Nanobody mutations at a strand surface of ribonuclease H

A tryptophan on a β-strand, with both its ring and its backbone open to a partner, marks this site on ribonuclease H from Paenibacillaceae. The binder is a nanobody, and residues are numbered sequentially along each chain, not by an antibody scheme. Nothing here is measured: all structures and effects on binding are computed predictions.

Target sequence: MRIAIFTDGSTSKNGKPDCIGGWGAVLLVLNGDREVVHYKELSGGKKGTSIGEMEMMAAYESIRSLDFDKAKHWDIHVVSDSQYVVNAFSERCYRWKMDGWLDRPNLNLIKSIYRMSEYLDVKWHWVKGHDGNKYNERADELAKEAKERVKAQC

Starting nanobody: QVQLVESGGGSVQAGGSLRLSCVASGDIFSFYQMGWFRQAPGKEREGVAALLVEIGLPYYADSVKGRFTVSLDNAKNTVYLQMNSLKPEDTALYYCAARTDSGEMSLEPSDDDYWGQGTQVTVSA

Predicted structure:
Amino acid sequence: MRIAIFTDGSTSKNGKPDCIGGWGAVLLVLNGDREVVHYKELSGGKKGTSIGEMEMMAAYESIRSLDFDKAKHWDIHVVSDSQYVVNAFSERCYRWKMDGWLDRPNLNLIKSIYRMSEYLDVKWHWVKGHDGNKYNERADELAKEAKERVKAQC
Amino acid sequence: QVQLVESGGGSVQAGGSLRLSCVASGDIFSFYQMGWFRQAPGKEREGVAALLVEIGLPYYADSVKGRFTVSLDNAKNTVYLQMNSLKPEDTALYYCAARTDSGEMSLEPSDDDYWGQGTQVTVSA
């Protein structure tokens, strides 16, 4: 069994203090023939955020939602178009840990994802755009819908 | 040693369909990415479609999106390219390719790619 997680974030006014954001994720359980045997969607949003935070929140909430007793025996794949997220967890967080977790944007999310990845076997994949992949397109829709829900509450 | 053998090429009229096959000599799960490139006369080789092999995740060039489908058959150690609604501009030599690098899917050629010999696809008006 394999788990595939497709994540995306969306923001309005990225880089500004009143940035509104949403995140979305599609989670699949795949059998040996790569057939989808289970499907789940997650999303959320907040004010006062960034695209980087929304991308990381999508990954954090997705991994946290797993039944860790089962998931520790499966291969887990996170697919993101965010170089920031993929590089953080495929390359950079080991250096950040060795340097003593110096302050940086999203540090608490980074540490939480890293700690879960010490228990779970998580592989990170970067994709250039979400072209022809319905699950990345659905994650994008979820992120945008969540952002619009937060915006409507203002 | 990796060997990739393509088949299924041929001639077809515009609007027609073809299915290309690529049989790998080794376990396809030893690869990160498998897929299809093409080269028309006088043009650079360009990526067409690829799969992240472990989860079967496809990726397509914009020019073929919605018309072509890449897939794998684990039992036969084979990657397919289903080409529908073919156009004369799809005329090219089609190559199967495999890549062992991890972490990034790409339709750009790489020095790490293993290549088949190619199969000709010709689409007449």

That tryptophan is target W126, whose backbone hydrogen-bonds to the backbones of G103 and M105 in the binder's CDR3 loop. In CDR2, I55 rests on target L30 and H77, and L57 on target F6, V79 and N133. In CDR1, F29 meets target R34 and Y32 meets target H125. Each trial mutates the working design, the best binder so far, and is compared with it.

Trial 1 makes I55W in CDR2, and predicted binding deteriorates sharply. The isoleucine fits against target L30 and H77, whereas the tryptophan variant cannot be placed reliably on the target. The indole is probably too bulky for this space, and I55 stays.

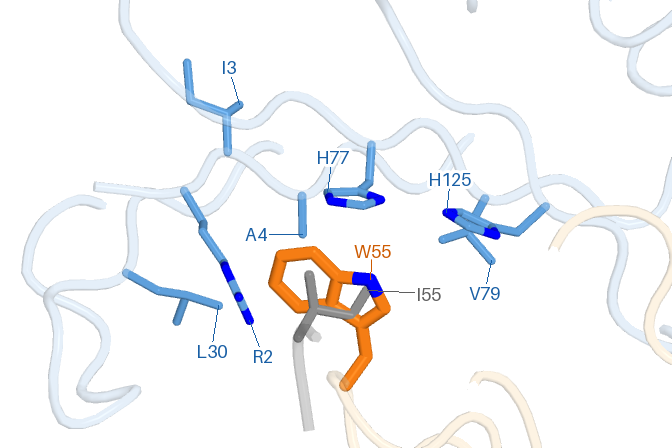
I55W near target A4, L30, H77 and V79, with the old side chain gray, the new one orange and target residues blue. In every panel, a dashed line is a polar contact in that particular model; only those that persist from model to model count as bonds in the text.

In trial 2, the modelled interaction made by the L57P variant loses much of its strength. The CDR2 leucine covers target F6, V79 and N133, and with proline no dependable binding arrangement emerges. Proline plausibly both shortens the hydrophobic reach and distorts the loop, so L57 is retained.

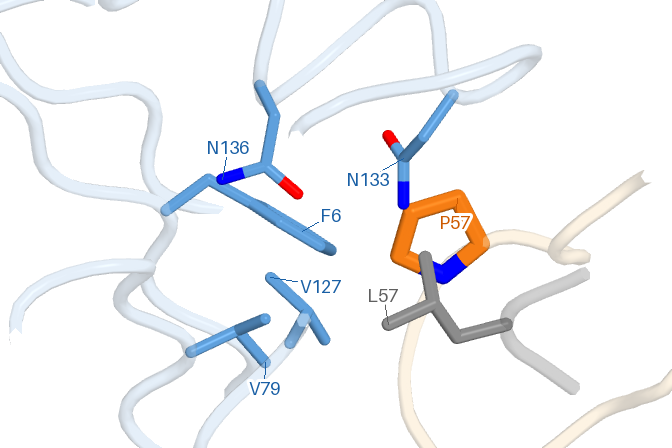
L57P, laid onto the earlier design's pose, with target F6, V79, V127 and N133.

Trial 3 tests G103P in CDR3, which is predicted to underperform the working design. The glycine pairs with the backbone of target W126, while the variant's position on the target is uncertain. Proline has a restricted backbone and no amide hydrogen, either of which could hinder that pairing. The mutation is dropped.

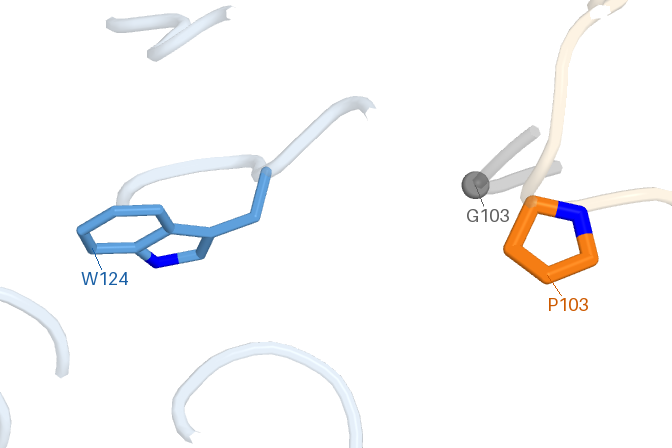
G103P beside target W124.

Introduced together in trial 4, F29T, I55N and E104L are a setback for predicted binding and are discarded. Beforehand, F29 leans on target R34, I55 on target L30 and H77, and CDR3 residue E104 on target W126; afterwards the complex is poorly defined. A polar asparagine on a largely nonpolar patch is one possible cause, but the mutations are not tested separately.

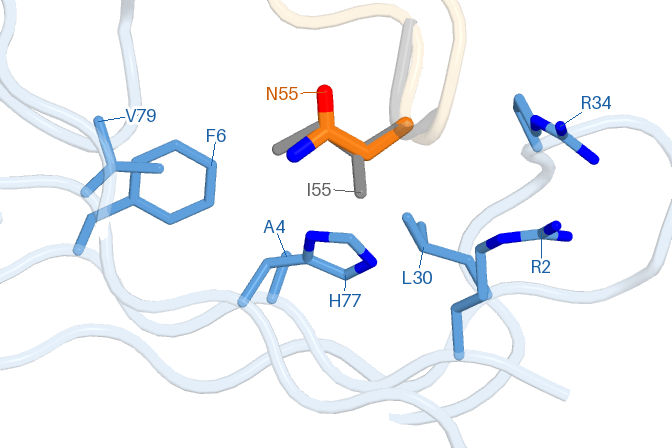
I55N, laid onto the earlier design's pose, with target A4, L30, H77 and V79.

Trial 5 combines F29Y and E54A, and predicted binding improves. Y29 keeps a ring against target R34. In CDR2, A54 preserves backbone hydrogen bonds to target R2 and R34 but gives up the glutamate's contacts with target H77 and its salt bridge to target K123. It also removes a negative charge near target D75, and binder I55 gains contact with target R2. Relief of repulsion may outweigh the losses, although the tyrosine could also contribute. Both mutations enter the working design.

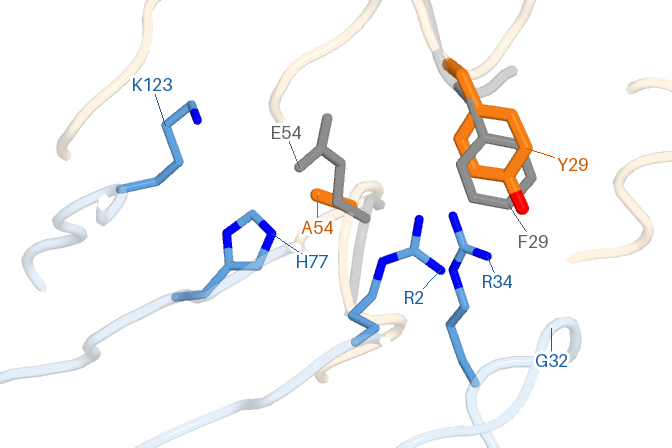
E54A and F29Y with target R2, R34, H77 and K123.

In trial 6, the computed interaction of the variant carrying Y32F and G103T loses strength. Y32 touches and hydrogen-bonds to target H125, and G103 pairs with target W126, but the variant has no trustworthy placement. Either the missing hydroxyl or a β-branched side chain crowding the strand could be responsible. Neither mutation is kept.

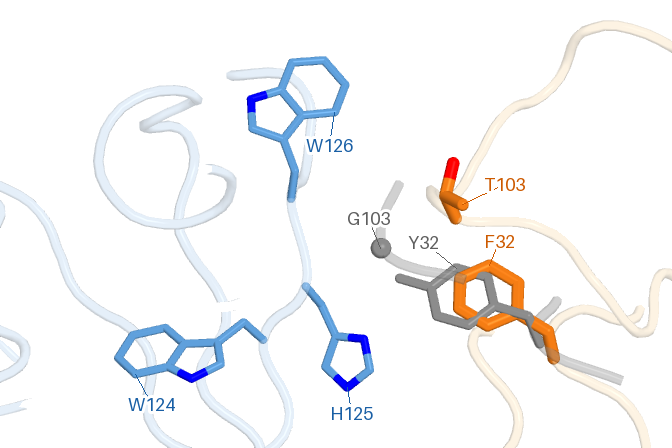
G103T and Y32F with target W124, H125 and W126.

Trial 7 tests Y59S in CDR2, which is predicted to outperform the working design. At this stage the tyrosine lies against target D131 and hydrogen-bonds to it. Serine keeps a hydrogen bond without the ring, and binder framework residue D62 no longer sits close to that like-charged aspartate. A smaller side chain may let this edge settle more comfortably. S59 is carried forward.

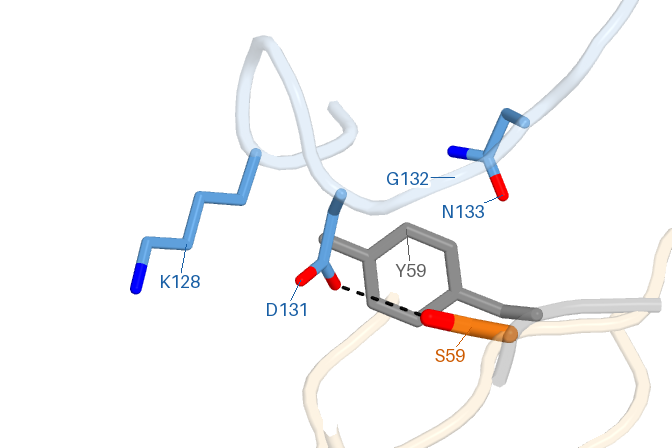
Y59S with target K128, D131, G132 and N133.

Introduced into CDR2 in trial 8, V53F and I55L set predicted binding back. V53 only grazes target R34, whereas F53 forms a backbone hydrogen bond to it. L55 still meets target A4 and H77 but trades L30 for R2. Binder K65 gains a salt bridge to target D131, and binder N74 a hydrogen bond to target R34. However, Y29 comes off that arginine, and G103 and M105 lose their pairing with target W126. These losses appear to outweigh the gains, and both mutations are discarded.

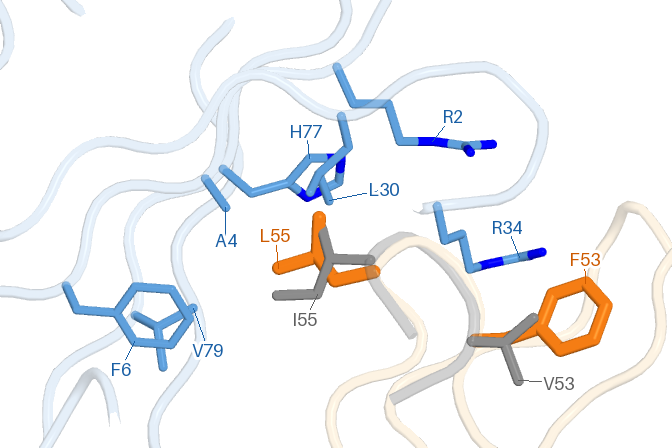
I55L and V53F with target R2, A4, L30, R34 and H77.

Trial 9 makes G103N, and binding is predicted to improve. The asparagine preserves the backbone pairing with target W126 and adds a hydrogen bond to S90 on a target helix. Binder K65 also gains a salt bridge and a hydrogen bond to target D131. A short polar side chain seems able to reach the helix without disturbing the strand. N103 joins the working design.

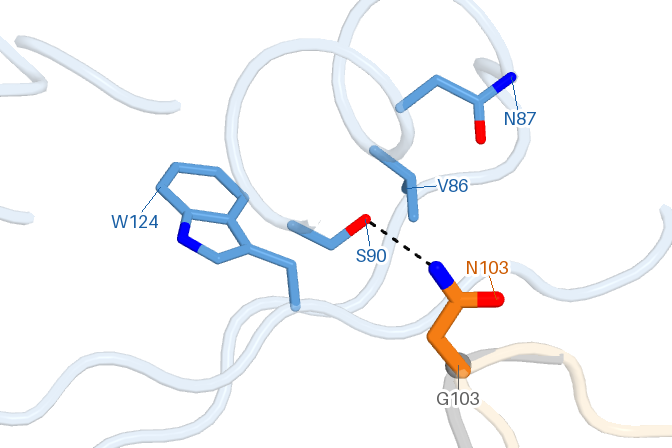
G103N with target V86, N87, S90 and W124.

In trial 10, the modelled interaction made by the L52R variant is far weaker. The CDR2 leucine sits against target H125, and the arginine variant finds no well-defined fit. A long, charged side chain is probably hard to accommodate here, and L52 remains.

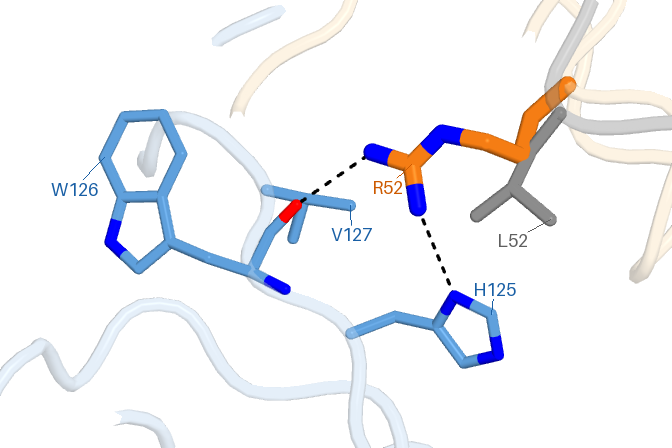
L52R with target H125, W126 and V127.

Trial 11 combines Y29F, Y32W and N103K, a set predicted to underperform the working design by a wide margin. F29 and W32 still touch target R34 and H125, respectively, but lose the tyrosines' hydrogen bonds. K103 holds neither target S90 nor W126, and binder M105 releases target W126 and V127. Detachment of CDR3 is a likely cause, although no single mutation can be blamed. The set is rejected.

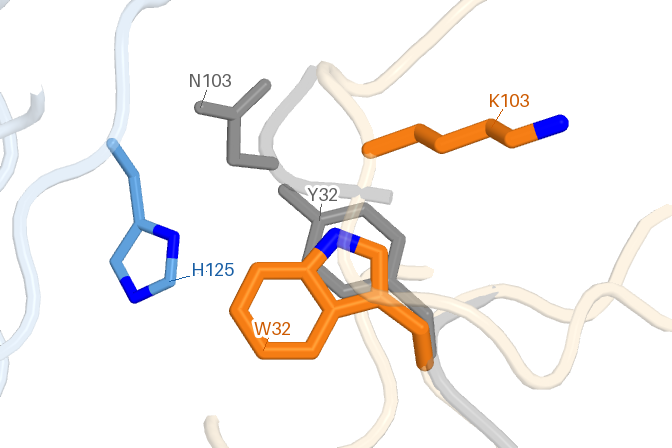
N103K and Y32W with target H125, the old binder laid onto the new pose.

Introduced in trial 12, the reversions A54E and N103G are a setback for computed binding. E54 forms a salt bridge with target R2 and touches target H77, but again brings negative charge near target D75. G103 keeps the strand pairing but loses the bond to target S90. Binder I55 also leaves target A4, and binder K65 leaves target D131. The result agrees with trials 5 and 9 without separating the reversions, and A54 and N103 stay.

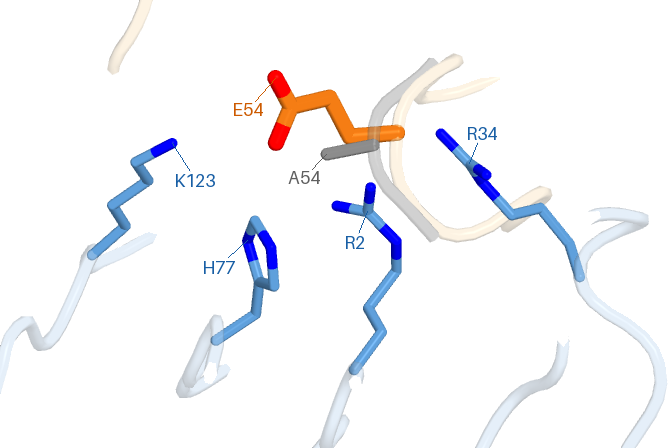
A54E with target R2, R34, H77 and K123.

Trial 13 pairs S59G with S106T, and predicted binding improves. G59 gives up the hydrogen bond to target D131, while CDR3 position 106 has no persistent target contact as either serine or threonine. The contacts do not explain the gain. Both mutations are carried forward.

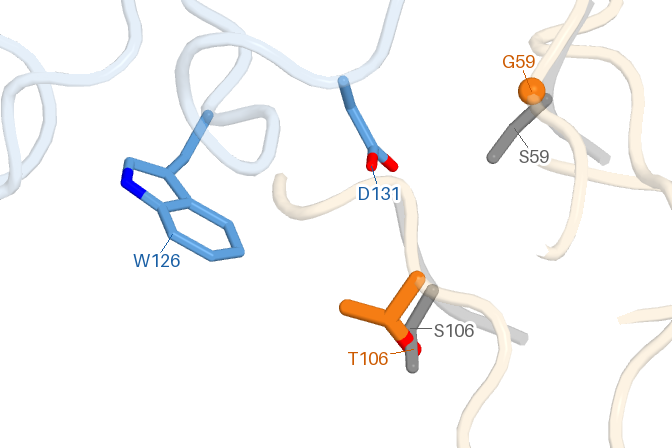
S59G and S106T with target W126 and D131.

In trial 14, the modelled interaction of the CDR3 variant carrying E104S, M105L and D111P gains strength. Like their predecessors, S104 lies against target W126, and L105 pairs with its backbone while touching target V127. Position 111 makes no lasting contact either way, but binder N103 now reaches target V86. A stiffer, less acidic loop may sit better along the strand, though no mutation is isolated. All three are kept.

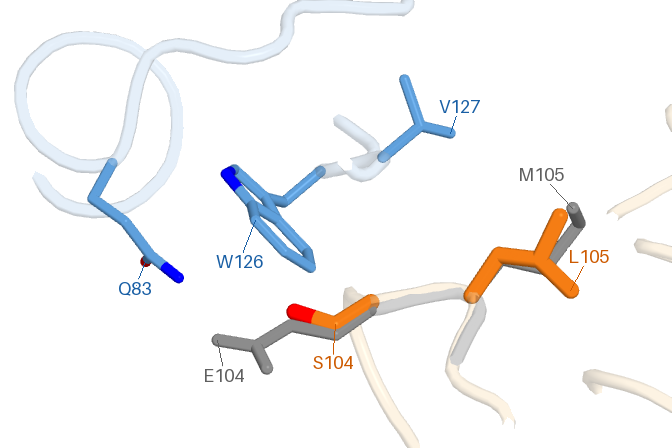
M105L and E104S with target Q83, W126 and V127.

Trial 15 tests L52F, which is predicted to underperform the working design. The phenylalanine loses the leucine's contact with target H125, and the binder shifts. The A54 backbone bonds to target H77 instead of R2 and R34, while I55 leaves target A4 and meets target V79 and H125. The larger ring apparently displaces CDR2, and L52 is retained.

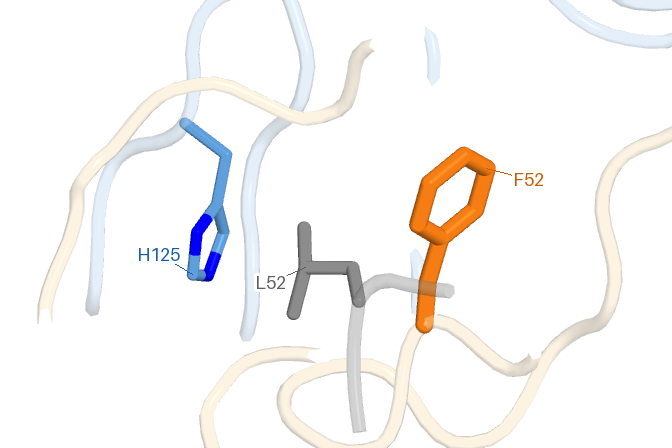
L52F beside target H125.

The best design overall is the one from trial 14, predicted to bind far better than the start, with a confidently modelled interface. It carries F29Y, E54A, Y59G, G103N, E104S, M105L, S106T and D111P.

Final nanobody: QVQLVESGGGSVQAGGSLRLSCVASGDIYSFYQMGWFRQAPGKEREGVAALLVAIGLPGYADSVKGRFTVSLDNAKNTVYLQMNSLKPEDTALYYCAARTDSNSLTLEPSPDDYWGQGTQVTVSA

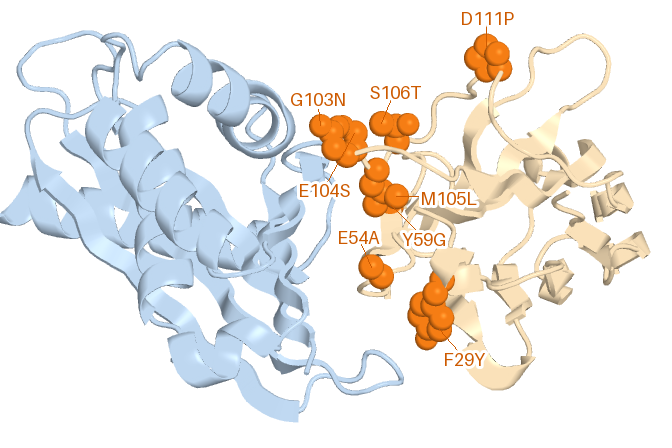
The final complex, with the target pale blue, the binder pale orange and side chains that differ from the start as orange spheres.

The predictions favor a binder whose CDR3 backbone pairs with target W126 at positions 103 and 105. Asparagine suits 103, where it also reaches target S90 and V86, and leucine or methionine at 105 covers target V127. In CDR2, they favor medium-sized aliphatic side chains: L52 on target H125, I55 on target A4, L30 and H77, and L57 on target F6 and V79. Position 59 does well with a small residue, and framework K65 supplies a positive partner for target D131. On the weaker evidence of combined mutations, tyrosines suit 29 and 32, offering a ring and a hydrogen bond to target R34 and H125, and a small neutral residue suits 54.

The predictions disfavor aromatic bulk at 52 or 55, arginine at 52, and proline at 57 or 103. Less certainly, they also disfavor an acidic side chain near target D75, and new contacts that come at the cost of the backbone pairing with target W126.